The target is the tRNA threonylcarbamoyladenosine biosynthesis protein TsaE from Planctomycetota.

Target sequence: MAPSSRCSRGDGSMTGRDPSPTAATVIVTIADEAALGPLARALAATLPARAFLALDGDLGAGKTTFVKALAAAAGIDPAEVVSPTFGLVHVHPLPDGHRAERLVHADLYRLAGCDDLFELGWEELTAAPGWVAAEWSKRIKPALPADRLDILLEVESETARRASFTGRGAALAPLLTALRALPGASSG

Starting minibinder: MSESERERRRERRRRNTYFPIPGKLDLFEFLEDEMEEHPEKYLNVKPSELDERVEEGVEAFEKHKKKNNGKVNLSRERLRRLLRIVLRRP

Computed backbone of the complex, before any changes:
């Protein structure tokens, strides 16, 4: 009988076994905003039906722009994707028949930690099928799913960004393979 | 920002905002209006002032709902917790 999780995986440190399960990292240089299109299409084509994307990076690093690009590649009108701000979580249905069914877009900037997740309905949101893209995910690091894609966005120049993708879990292997084939990709 | 751009942005947020508990959308719409009208109260709230601003926000929302013949479908305790998340500085 597994207790429900709040801020950390429910049974404390023993069930949180974080001996580094195999994780692989691909780094992609994004020369400008136009380079987001191919990257987003590769993600949309290879993400499993249930996926958690943990996005981090400083203010202005392009996290919301990245989510807009992913949404567009998955068939959502990118004009519908705006920062959730104090609404904290938006849910965007994906087109009928799409394997993921929906994109959950969360901005966790204002959270003090995992204890605030209950007020968002986080457990119900993340248990349902679909993709979750959580900006500022480090606010809830102990509550992040073990199987996830970590995305760190860093500014390299006025137009360029570096995106570090760490895939945790076997379901992300096709995604990492697709990313390695992109221009500007390297292993971390 | 033009008035029509502001209205379109508000419509997108209303359409897409997740509603884990009843009455949450009403609260967030109220807060968006309040932050625009009274930024000095609700933006950049110092940690030492947070409890006071949360209570002020609860009272203002309850008054707003009563004036508009609506009901607050959240307990005051839940309102406080939501307002704390929204107003707190990280």
């Amino acid at each position: 009988m597994a207790p429900s999780s709040r801020c950390s995986r429910g049974d404390g440190s023993m069930t949180g076994r974080d001996p580094s399960p195999t994780a692989a990292t691909v780094i992609v240089t994004i020369a400008d905003e136009a380079a987001l299109g191919p990257l987003a299409r590769a993600l949309a084509a290879t993400l499993p039906a249930r996926a958690f994307l943990a996005l981090d990076g400083d203010l202005g690093a392009g996290k919301t722009t990245f989510v807009k690009a992913l949404a567009a590649a998955a068939g959502i009108d990118p004009a519908e994707v705006v920062s959730p701000t104090f609404g904290l979580v938006h849910v965007h249905p994906l087109p009928d028949g799409h394997r993921a069914e929906r994109l959950v877009h969360a901005d966790l900037y204002r959270l003090a930690g995992c204890d605030d997740l209950f007020e968002l309905g986080w457990e119900e949101l993340t248990a349902a099928p679909g993709w979750v893209a959580a900006e500022w995910s480090k606010r809830i690091k102990p509550a992040l799913p073990a199987d996830r894609l970590d995305i760190l966005l860093e500014v390299e120049s006025e137009t360029a960004r570096r995106a570090s993708f760490t895939g945790r879990g076997a379901a992300l292997a096709p995604l990492l393979t697709a990313l390695r084939a992109l221009p500007g990709a390297s292993s971390g | 920002m033009s008035e029509s751009e502001r209205e379109r942005r508000r419509e997108r947020r209303r359409r897409n905002t997740y509603f884990p508990i009843p009455g949450k959308l009403d609260l967030f719409e109220f807060l968006e209006d309040e932050m625009e009208e009274h930024p000095e109260k609700y933006l950049n709230v110092k940690p030492s002032e947070l409890d006071e601003r949360v209570e002020e926000g609860v009272e203002a929302f309850e008054k707003h709902k009563k004036k508009n013949n609506g009901k607050v479908n959240l307990s005051r305790e839940r309102l406080r917790r939501l307002l704390r998340i929204v107003l707190r500085r990280p």

Every structure and binding effect described here is a computational prediction, not a measurement.

The first trial is N16Y, which in silico should leave affinity for the target about the same. At the end of the binder's first helix, tyrosine keeps asparagine's packing on target H90 and H92 and its backbone hydrogen bond with V91, and still hydrogen bonds to E80. The ring adds packing on E80, to no evident benefit. The starting design remains the reference, the best so far.

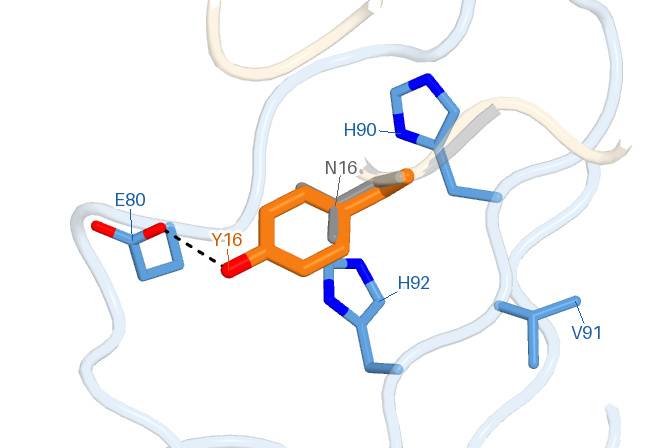
N16Y beside target E80, H90, V91 and H92, with the old side chain gray, the new one orange and target residues blue. Only one of the repeated predictions is pictured each time, with dashes for its possible hydrogen bonds; the text counts only contacts that most of the models share.

A binder carrying N16D and R88H is predicted to match the reference. D16 loses asparagine's contacts and puts a negative charge near target E80. In the binder's tail, H88 still touches target R110 and A112 but gives up the salt bridge to D116. New packing elsewhere, including binder P20 on target E124 and L125, may compensate. Neither mutation is kept.

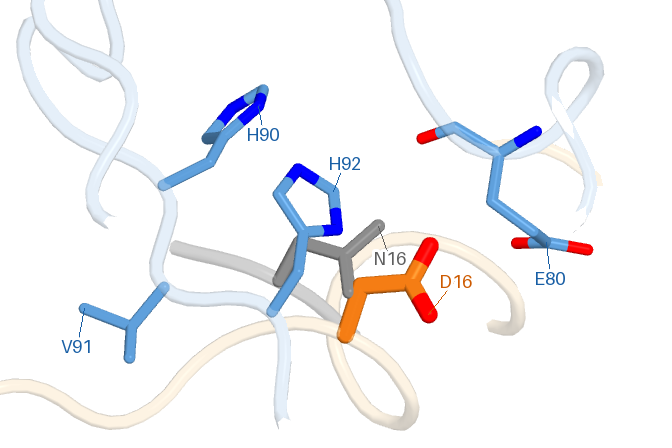
N16D near target E80, H90, V91 and H92.

With K24Q, the modelled binder sticks to the target far better than the reference. Lysine, in the second helix, only grazes target E119 and L120, whereas glutamine hydrogen bonds to the E119 backbone. Binder T17 also gains a hydrogen bond to target H90, and binder L31 packs on target F86, so the benefit may be spread across the interface. This becomes the reference.

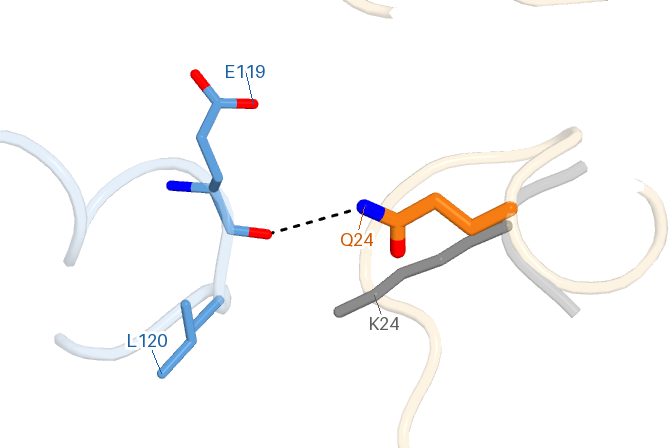
K24Q beside target E119 and L120.

In silico, R88E should lower affinity sharply. Arginine hydrogen bonds to the target's R110 backbone, packs on A112 and pairs with D116. With glutamate, the binder cannot be placed reliably, so its contacts are unknown. Repulsion from D116 is a plausible cause, and R88 stays.

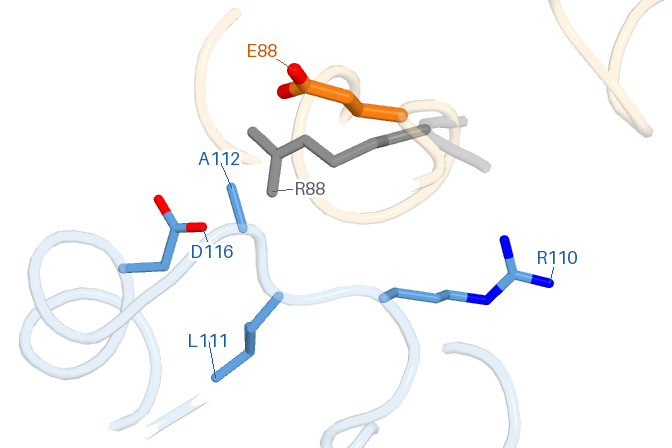
R88E with target R110, L111, A112 and D116.

The binder carrying F28Y and L43N is expected to outperform the reference. Y28, in the second helix, lies against target F86 and G87 just as phenylalanine does. Loop position 43 makes no lasting target contact before or after, while binder R78 picks up packing on target F118. This trial cannot divide the credit between the mutations, and both enter the reference.

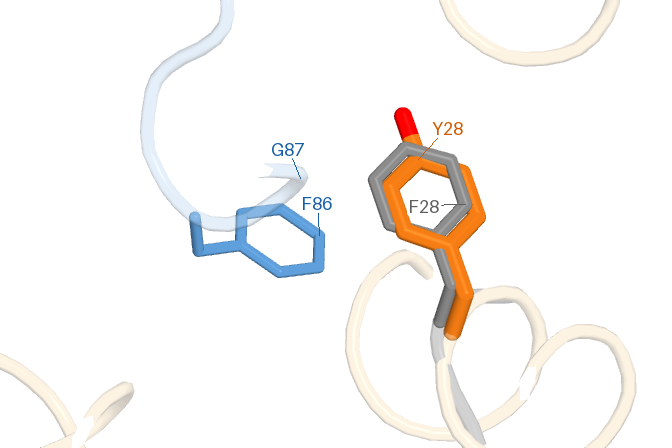
F28Y against target F86 and G87.

Bearing T17I, the binder is predicted to hold the target far more weakly than the reference. Threonine, in the loop after the first helix, packs on target G87 and hydrogen bonds to H90. Isolevel bulk is not the issue alone: isoleucine also has no hydroxyl to offer, and it packs on H90 and H92 instead. The binder shifts, and its R15 loses the salt bridge to target E80. A small polar residue may help keep this loop in register, and T17 stays.

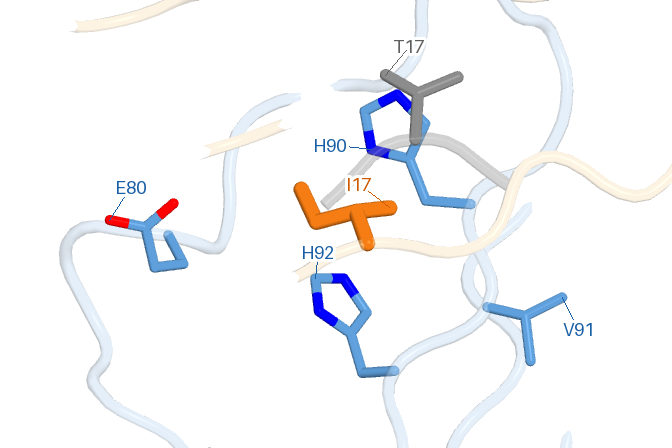
T17I near target E80, H90, V91 and H92, with the old binder laid onto the new pose.

In silico, the reversal Y28F should lower affinity. Both rings pack on target F86 and G87, though binder I85 loses its contact with target R110. Because N43 is still present, this suggests that tyrosine contributed to the earlier gain, although its own contacts do not show why. Y28 is retained.

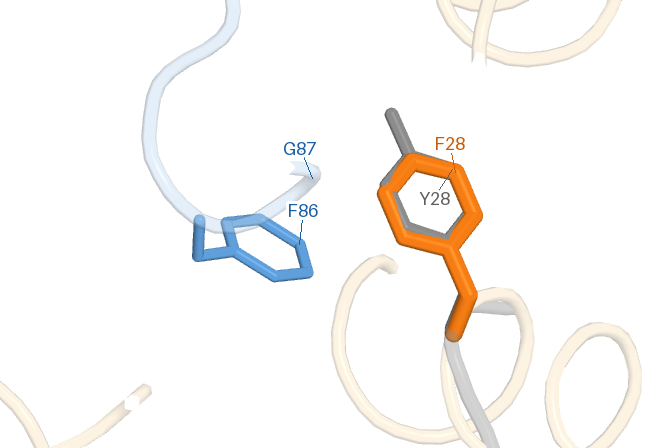
Y28F against target F86 and G87.

With I21F, the binder is predicted to outperform the reference. Isoleucine, in the loop before the second helix, hardly reaches target E119. Phenylalanine packs on both F118 and E119, and binder L82 now meets E119 too. The larger ring probably covers surface that isoleucine leaves bare. F21 joins the reference.

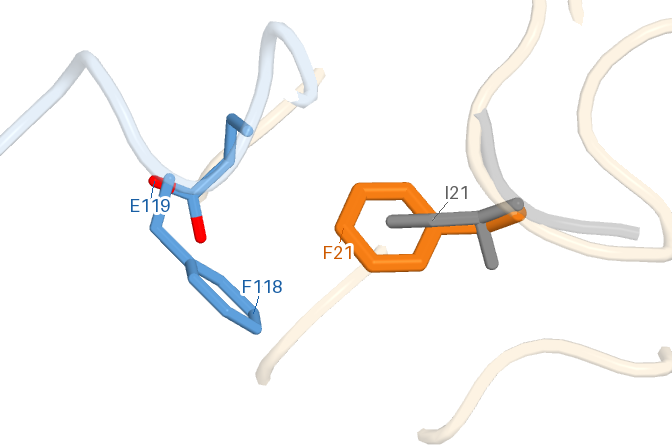
I21F beside target F118 and E119.

The T17N binder is expected to stick about as well as the reference. Asparagine keeps the hydrogen bond to target H90 but drops the packing on G87. Another compact polar side chain seems acceptable here, but without a gain, the reference is unchanged.

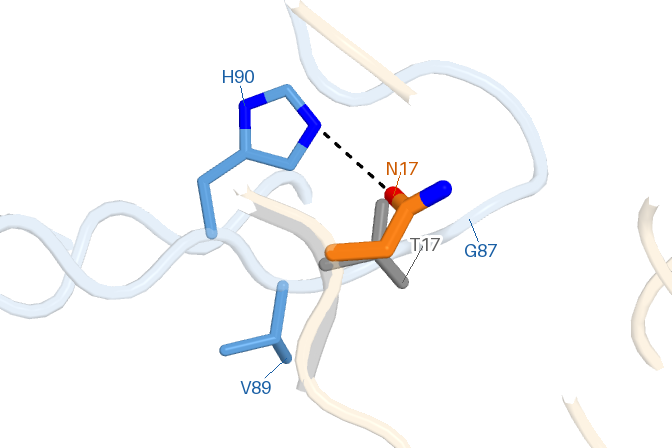
T17N near target G87, V89 and H90.

In silico, P20E should cut affinity steeply. The loop proline rests on target L120 and G121. Glutamate keeps the G121 contact, loses L120 and brings its charge close to E124. Repulsion, lost nonpolar packing and a more flexible loop could all contribute. Proline stays.

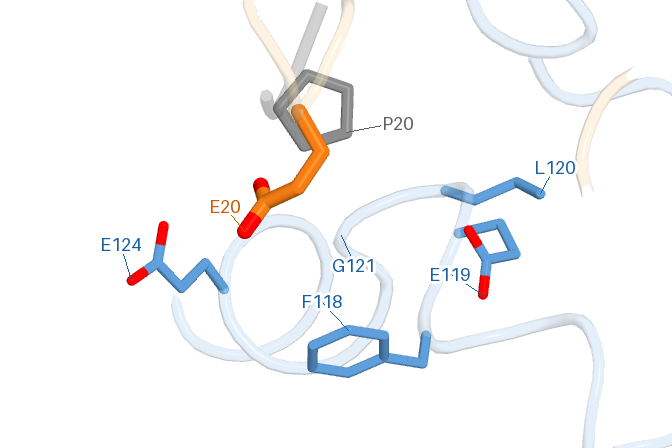
P20E among target F118, E119, L120, G121 and E124.

Carrying R13E and R78H, the binder is predicted to underperform the reference. In the first helix, R13 packs on target V82 and H90 and hydrogen bonds to the S83 backbone, while E13 instead touches T85 and hydrogen bonds to H90. In the fourth helix, H78 packs on target E119 but loses arginine's salt bridge to it and the contact with F118. Either mutation could be responsible, and neither is kept.

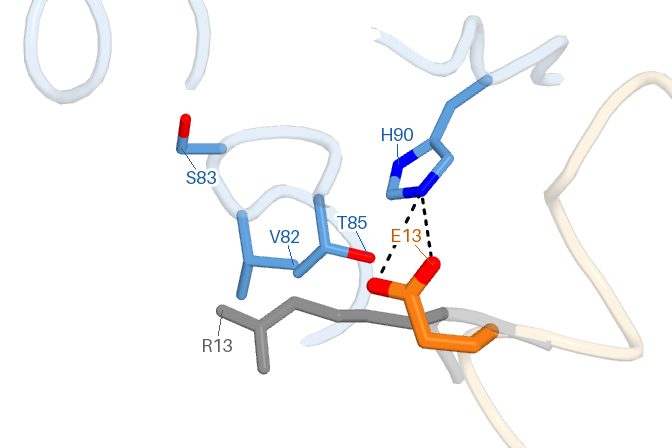
R13E near target V82, S83, T85 and H90.

The binder bearing Y28S is modelled as sticking far worse than the reference. Serine scarcely reaches target F86 and G87, which tyrosine covers, and several first-helix contacts disappear too. A hydroxyl alone is apparently not enough. Taken with Y28F, this suggests that the ring matters most and its hydroxyl adds something further. Tyrosine stays.

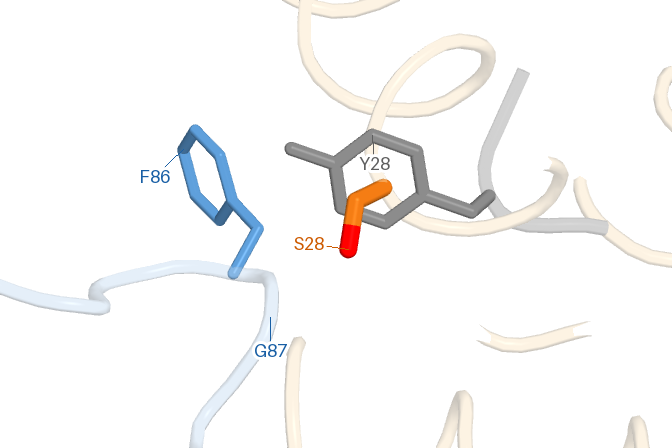
Y28S beside target F86 and G87.

In silico, T17H should reduce affinity. Histidine preserves both the G87 packing and the hydrogen bond to target H90, and adds packing on H90, so the contacts do not explain the drop. Since threonine and asparagine both fare better, size may matter here as well as polarity. The mutation is dropped.

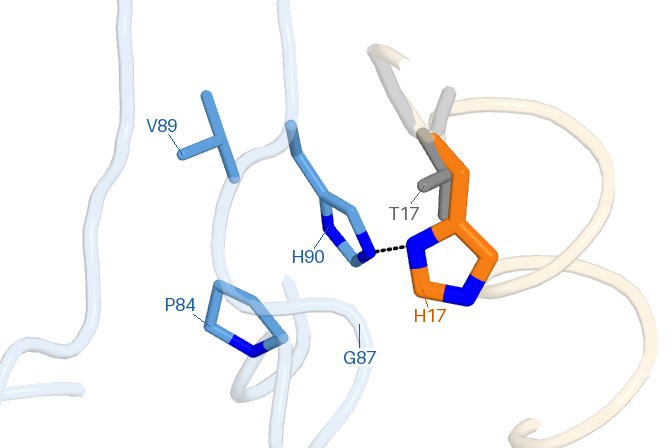
T17H near target P84, G87, V89 and H90.

A binder with R88K and R89E is expected to fall short of the reference. K88 only brushes target R110 and A112, losing arginine's backbone hydrogen bond and packing. E89 removes a positive charge near target R110 but forms no stable contact of its own. Charge alone may not suffice at position 88, though the paired mutations leave that uncertain. Both arginines stay.

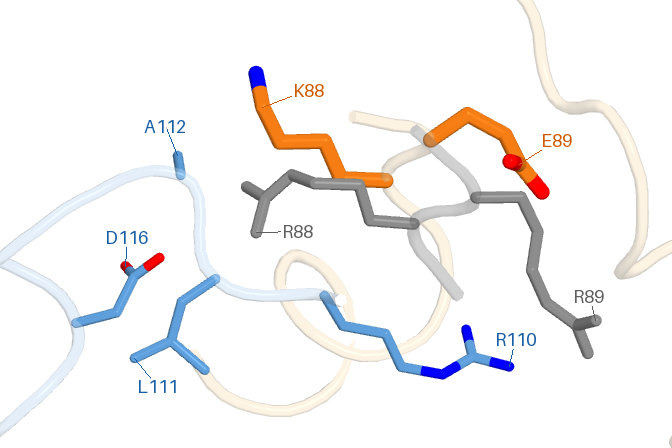
R88K and R89E near target R110, L111, A112 and D116.

With Y18L and F21W, the binder is predicted to grip the target far less well than the reference. In the loop, L18 keeps the backbone hydrogen bond with target V89 and the packing on V89 and L125, but no longer reaches V91. W21 still packs on target F118 and trades packing on E119 for a hydrogen bond to its backbone. Neighboring binder residues P20, R78 and L82 also lose contacts. The smaller residue, the larger one or both may spoil the fit, and neither is kept.

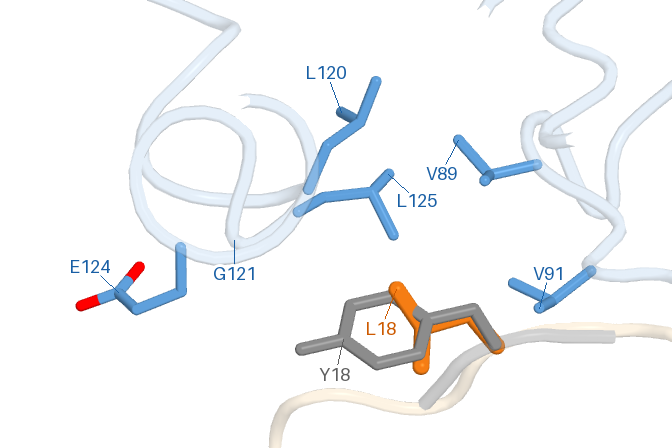
Y18L among target V89, V91, L120, G121, E124 and L125.

The best design overall carries I21F, K24Q, F28Y and L43N, and is predicted to bind far better than the starting binder.

Final sequence: MSESERERRRERRRRNTYFPFPGQLDLYEFLEDEMEEHPEKYNNVKPSELDERVEEGVEAFEKHKKKNNGKVNLSRERLRRLLRIVLRRP

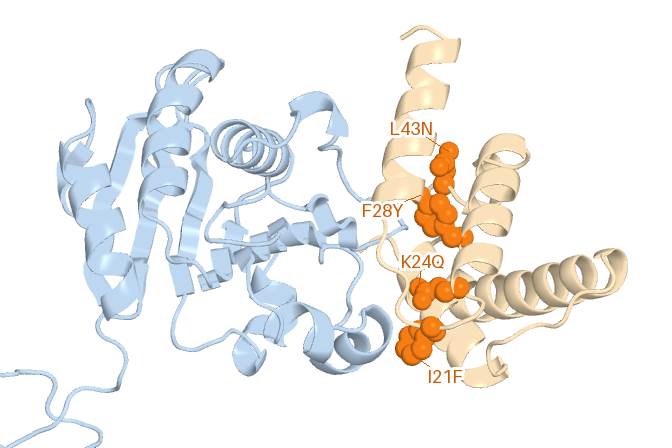
The final complex, with the target pale blue, the binder pale orange and the side chains that differ from the start as orange spheres.

Against this target, the predictions favor aromatic residues on two patches: tyrosine at binder position 28 on target F86 and G87, and phenylalanine at 21 on target F118 and E119. The binder loop running along target V89 to V91 does best with a compact polar residue at 17 to meet H90, and with Y18 and P20 left in place, the proline resting on target L120 and G121. Glutamine is strongly favored over lysine at 24, although its hydrogen bond to E119 is not a steady feature of the final model. Position 16 appears more tolerant.

Around this core, the favored design uses arginines at 12 and 15 to pair with target E80, at 78 and 81 to pair with target E119, and at 88 to reach the target's R110 backbone, though not all are tested individually. The predictions argue against glutamate at 20 or 88, near the target's acidic residues, against isoleucine or histidine at 17, and against shrinking the ring at 28 to a serine.